Q: The target is dynein light chain from Oligohymenophorea: MEQEKAVTDMDINELRKLMIGKAIINSSDMQGDLLQEAQDVIQSGIENNSAPVLNIEAACKYIKENLDKKFGPTWQCIIGEGYAYDVTVQNNTLLFMFYNGNLAVLIFKS

The starting design is a 64-residue minibinder: SNEELQFYYRAFIFLLQKLKEKGIITEEERKEAKKAFEEAAKNYDEEKIRSLVRKALEILRKNQ

This is the structural model for those sequences.
Amino acid sequence: MEQEKAVTDMDINELRKLMIGKAIINSSDMQGDLLQEAQDVIQSGIENNSAPVLNIEAACKYIKENLDKKFGPTWQCIIGEGYAYDVTVQNNTLLFMFYNGNLAVLIFKS
Amino acid sequence: SNEELQFYYRAFIFLLQKLKEKGIITEEERKEAKKAFEEAAKNYDEEKIRSLVRKALEILRKNQ
């Protein structure tokens, strides 16, 4: 291990591998069980819509519909590889996270 | 590049999250480290960004 050198290709590959199947919370005001339950819904939505290739539109629909069912309407879901947002949301309903290191997922109630 | 910066940002936030979960850093230290990355990114300080990521990765490796 080279502590004095720049991040190597091996370090980058290790980081990519570590992030597979993982949620990385960028920002959230969710409280209690909602934060974990929302992450679980997002993971399920992405994983259930990944074969043979990821269908982002289907993942968004899955996530929104399941959040609406579990926690009441009206949830919004946005997925992309990179974007900025400025939204007005109900208090305690926003989660912006990354999944698999490459998917940016924004959910909130409007 | 912006794609490269986004990768390092996500990796760094991931590493901080892991270090916090393991009790190696406090929530305050996690927030301070995130802010340090954001300041380095604002200043286009590529060397500092890479150093932050490397340090966090090495701390995680030592504590696995």

Where do they meet?

A: Binder helix 1 lies across the target's helical residues I12, L15 and M19 and the neighboring strands, including I24, N26 and F98. Helix 2 reaches target N26, and helix 3 meets the target's N-terminal loop and its acidic D11 and E14. All structures and outcomes here are computed, not measured. Residues belong to the binder unless assigned to the target.

Q: Is I13L likely to harm binding?

A: No, it likely helps. This helix 1 side chain moves from target I24 to target N26 and F98, where leucine's branching may fit better. The mutant becomes the parent, the design that further mutations build on.

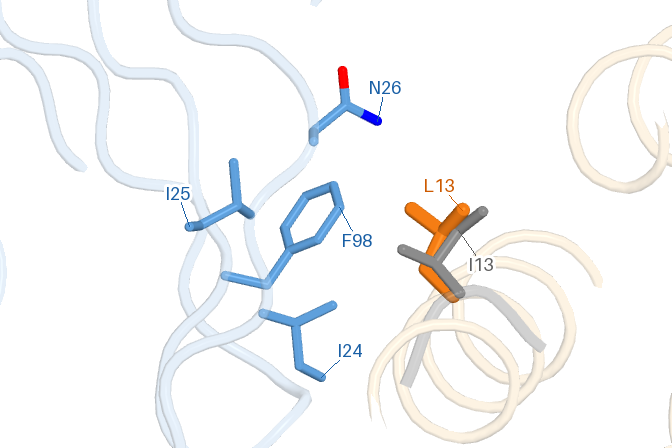
I13L beside target I24, N26 and F98, with the old side chain gray, the new orange and target residues blue. These views use one predicted model apiece and draw its polar contacts as dashes; only those that persist from model to model count as bonds in the text.

Q: I need a binder at least as good as the parent. Does R10L+L57G clear that bar?

A: No, it is predicted to fall far short, with no reliable bound arrangement. In helix 1, R10 hydrogen-bonds to the target backbone at E81 and N102; in helix 3, L57 rests against target D11 and L15. Leucine cannot make those bonds, and glycine removes packing and can destabilize helices, so either could be responsible.

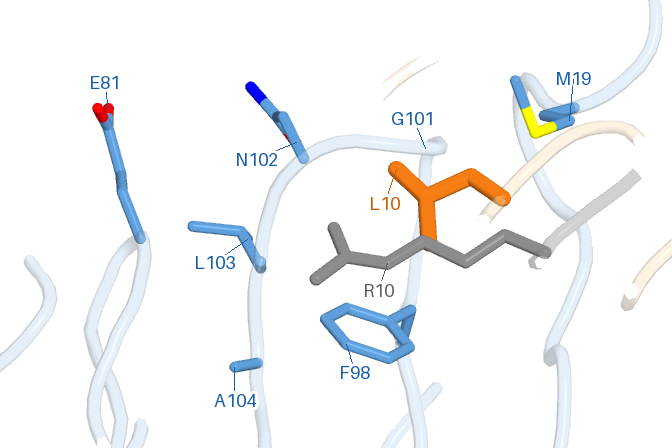
R10L near target E81, F98 and N102.

Q: How does R50V+R61N change affinity?

A: It probably lowers it. Both helix 3 positions lose touch with the target. R50 only grazes target V7, whereas R61 forms salt bridges with target D11 and E14, so the lost charge pairing is the likelier cause.

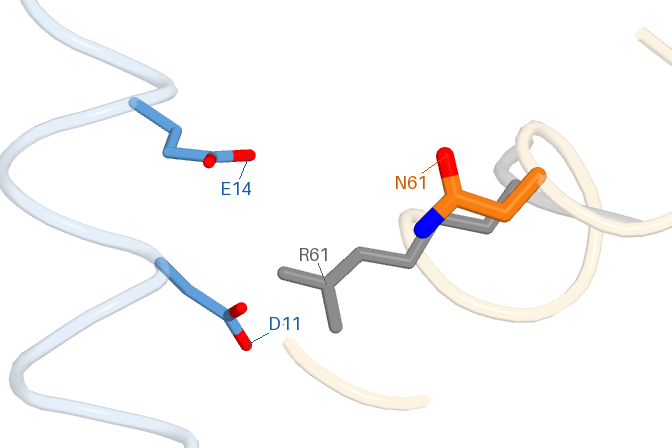
R61N with target D11 and E14.

Q: With F7M+Q17L, is binding tightened or loosened?

A: Greatly loosened, by the look of the prediction. In helix 1, methionine keeps F7's contacts with target I12 and R16 but misses target M19. Leucine touches target I24 but cannot reproduce Q17's hydrogen bonds to the target backbone at A23 and I25. Either loss may matter.

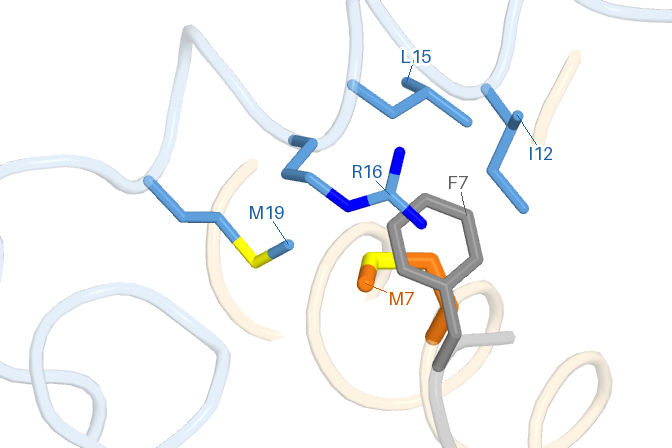
F7M among target I12, L15, R16 and M19.

Q: Does R50K weaken or strengthen binding?

A: Neither; predicted binding is steady, and the parent stays. Lysine keeps the charge and gives up only a glancing contact with target V7.

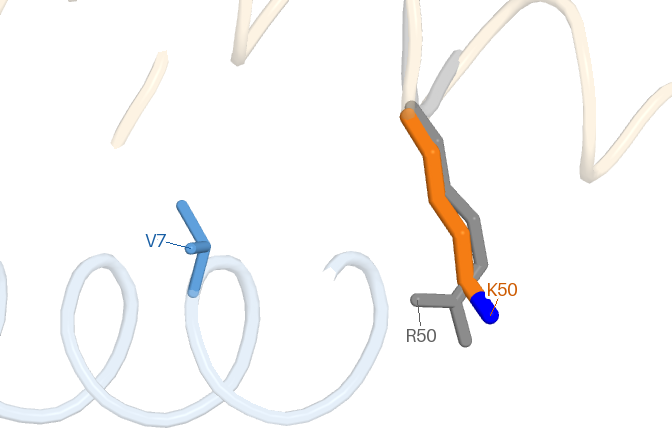
R50K near target V7.

Q: Is K34S likely to be harmful?

A: No, likely neutral, and it is not kept. Serine drops the hydrogen bond from helix 2 to the backbone of target N26. Repacking elsewhere, including F7 against target L15, may compensate.

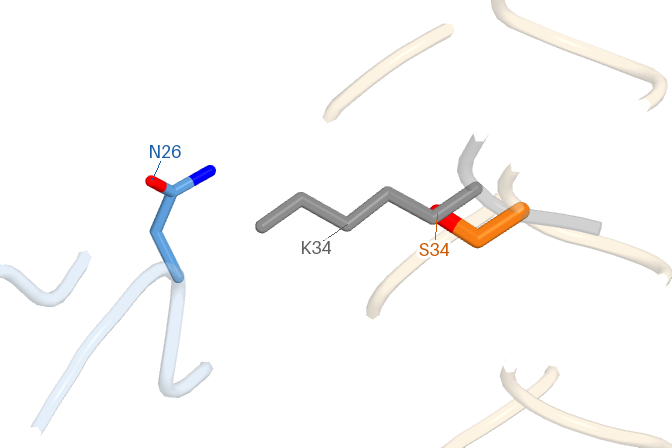
K34S near target N26.

Q: Does E58K at least equal the parent?

A: Yes, it is predicted to match it, without replacing it. E58, in helix 3, only brushes target E4, and lysine finds no lasting partner, which may explain why reversing the charge matters little.

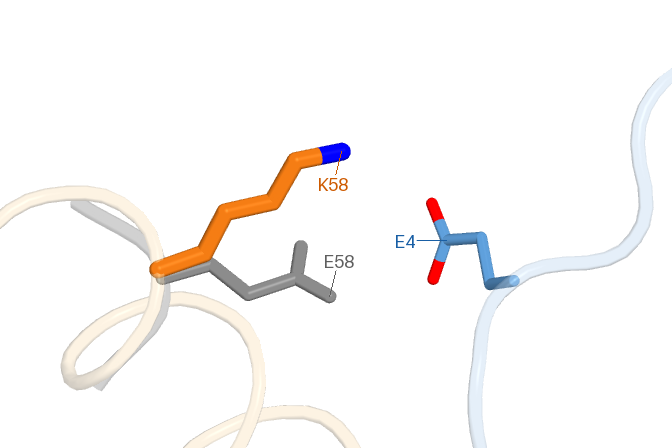
E58K near target E4.

Q: What does Y8I+R54Y do to affinity?

A: It probably lowers it sharply. Position 8, in helix 1, trades target V7 for target I12. In helix 3, tyrosine still touches target V7 but loses R54's hydrogen bond to the backbone of target K5. The whole binder shifts, and its L15 leaves the target's L15, so blame is hard to divide.

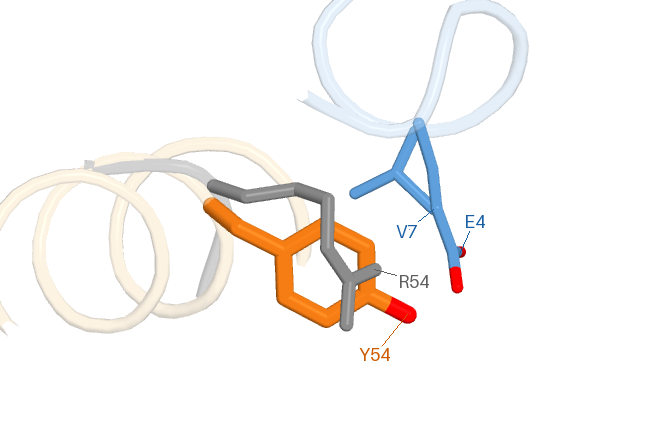
R54Y near target E4 and V7, with the old binder overlaid on the new pose.

Q: Does K34E tighten or loosen binding?

A: Seemingly neither, in the model, so the parent stands. Like serine, glutamate loses the backbone bond to target N26 while helix 1 repacks, suggesting that lysine's bond is dispensable.

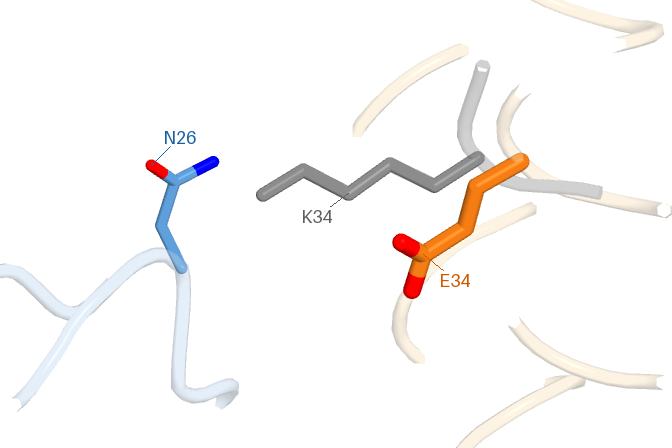
K34E near target N26.

Q: Does R10Q+F14W weaken or strengthen binding?

A: It greatly weakens predicted binding, and no convincing complex emerges. F14, in helix 1, nestles among target L18, M19, K22 and I24, where tryptophan may be too bulky. Glutamine may also be too short to make R10's backbone bonds.

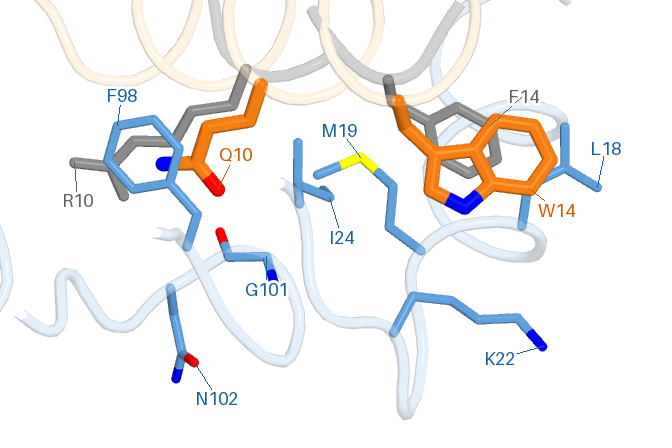
R10Q+F14W with target L18, M19, K22, I24, F98 and N102.

Q: Is E47H likely to hurt?

A: No, it is likely neutral, and is not carried forward. Neither side chain holds a contact with the target from this helix 3 position.

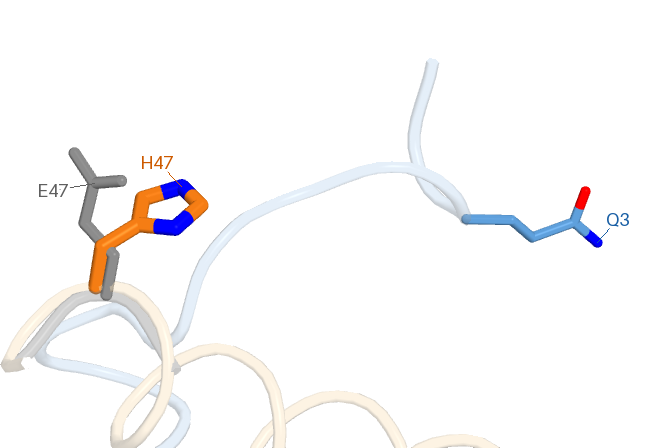
E47H near target Q3.

Q: Does the Q17R mutant meet the parent's standard?

A: No, it is expected to fall far short, and its placement on the target is uncertain. Glutamine's amide can both donate and accept hydrogen bonds, which plausibly suits the target backbone at A23 and I25. Arginine's longer side chain only donates.

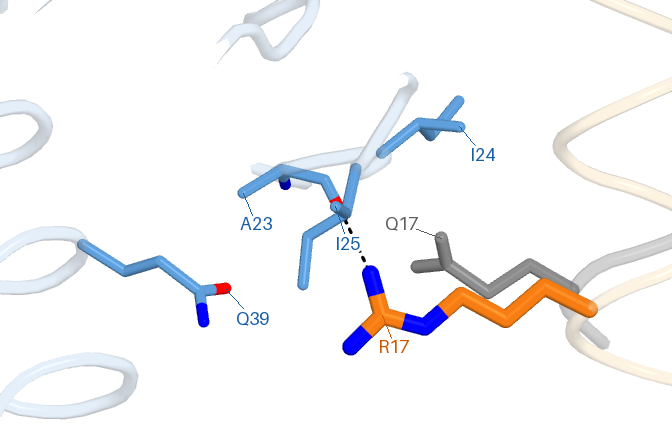
Q17R beside target A23, I24 and I25.

Q: How does K34R+E58D change affinity?

A: It probably raises it, and this becomes the parent. Arginine keeps the backbone bond to target N26, while aspartate makes no stable contact. R54 gains a bond to the backbone of target A6, but Y9 and L13 lose contacts with target N26. These exchanges do not clearly explain the gain or single out either mutation.

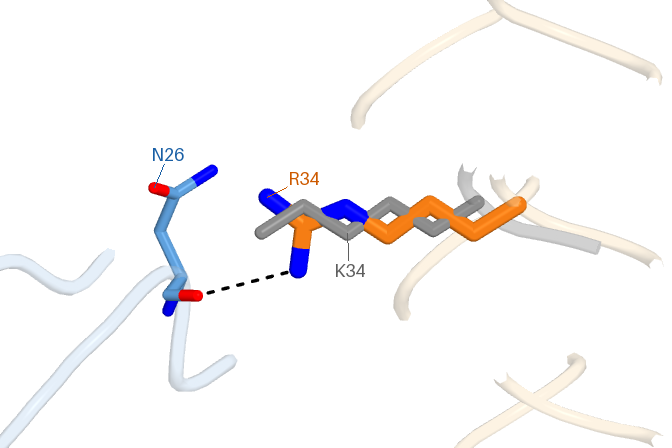
K34R near target N26.

Q: With R10N, is binding tighter or looser?

A: Looser, going by the prediction. Asparagine still touches target F98, but bonds to the target backbone at G101 instead of E81 and N102. Arginine's reach toward those backbone oxygens seems to matter.

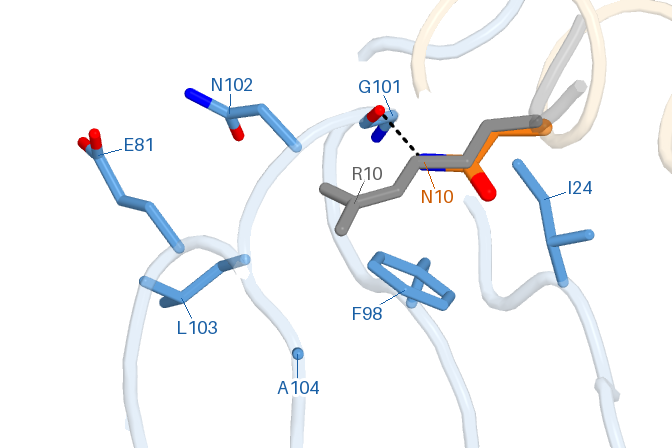
R10N with target E81, F98, G101 and N102.

Q: Does L60Y weaken or strengthen binding?

A: It strengthens predicted binding and joins the parent. Leucine makes no consistent target contact from helix 3, but tyrosine reaches target L18, probably burying more hydrophobic surface. R10 also gains a bond to the backbone of target G101, and R34 another to target N26.

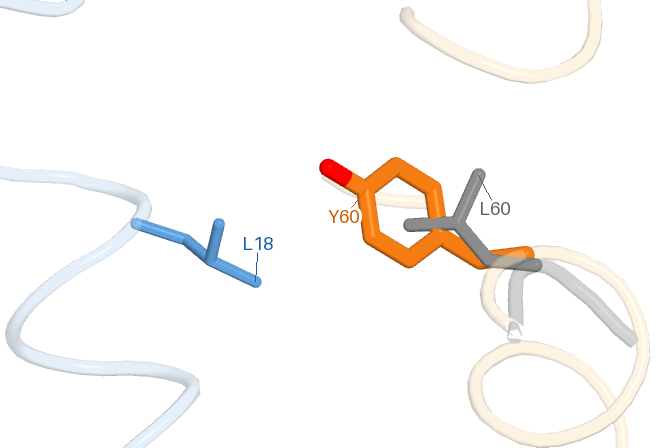
L60Y near target L18.

Q: Is F7I+L13A likely to be harmful?

A: Yes, likely very harmful. Isoleucine loses F7's contacts with target L15 and M19, and alanine hardly reaches target I24, which L13 covers in the parent. Both shrink the hydrophobic face of helix 1, and new packing by Y8 apparently cannot make up for it.

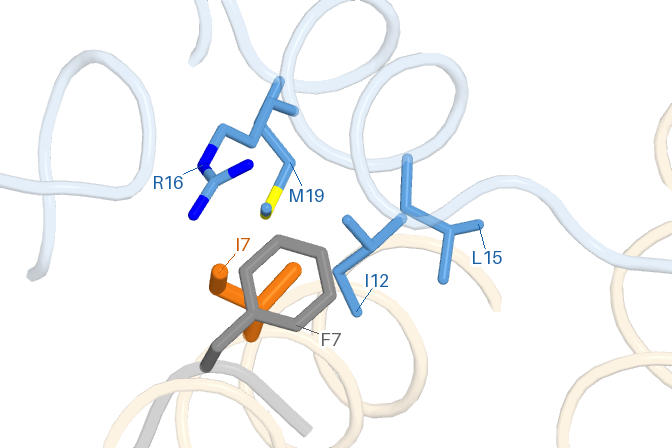
F7I among target I12, L15, R16 and M19.

Q: Is L13Q+R34T at least as good as the parent?

A: No, it is predicted to be far worse. Polar glutamine only skims target I24, and threonine loses R34's hold on target N26. R10 and Q17 also lose backbone bonds. Since position 34 tolerates serine and glutamate in an earlier parent, L13Q is the stronger suspect, though it is not tested alone.

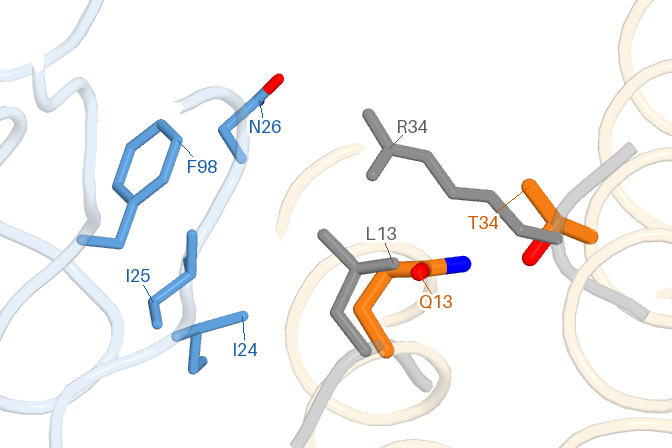
L13Q+R34T with target I24, N26 and F98.

Q: How does Y9F+R54L change affinity?

A: It probably raises it, and both are kept. Y9 only grazes target N26, whereas phenylalanine settles against target F98. Leucine stays against target K5 but gives up R54's backbone bond to target A6 and salt bridge with target D11. Aromatic packing may outweigh those losses, though neither mutation is isolated.

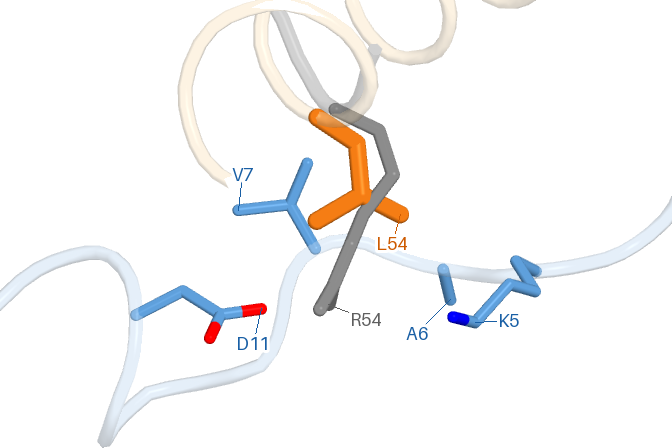
R54L with target K5, A6, V7 and D11.

Q: Which design is best overall?

A: The one carrying Y9F+I13L+K34R+R54L+E58D+L60Y. It has a confidently modeled interface and is predicted to bind far better than the start. Its sequence is: SNEELQFYFRAFLFLLQKLKEKGIITEEERKEARKAFEEAAKNYDEEKIRSLVLKALDIYRKNQ

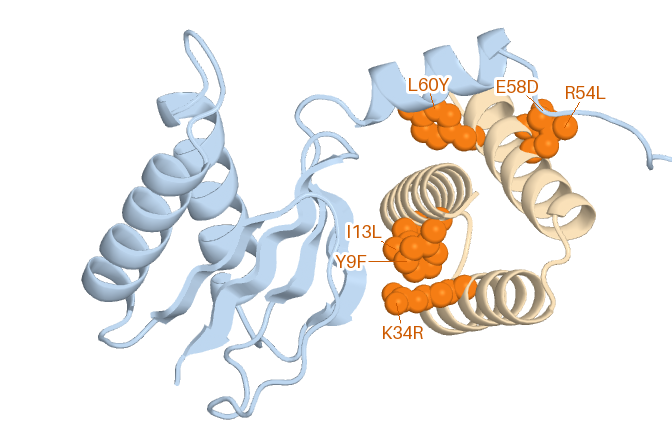
The final complex, with the target pale blue, the binder pale orange and side chains that differ from the start as orange spheres.

Q: What does this target want from a binder?

A: The predictions favor a substantial hydrophobic face on helix 1: F7 and F14 around target M19, and F9 and L13 over the target's F98 and I24. Flanking it, they favor R10's long reach and Q17's amide for bonding to the target backbone. On helix 2, R34 bonds to target N26, though this position looks more forgiving.

On helix 3, they favor L57 against target L15, aromatic Y60 against target L18, and positive R61 beside target D11 and E14. Positions 47, 50 and 58 tolerate the single mutations tried.

The clearest things to avoid are shortening R10 and putting arginine at 17. With less certainty, because the mutations come in pairs, the predictions also discourage shrinking F7, Y8, L13 or L57, making L13 polar, enlarging F14, placing tyrosine at 54 and removing R61's charge.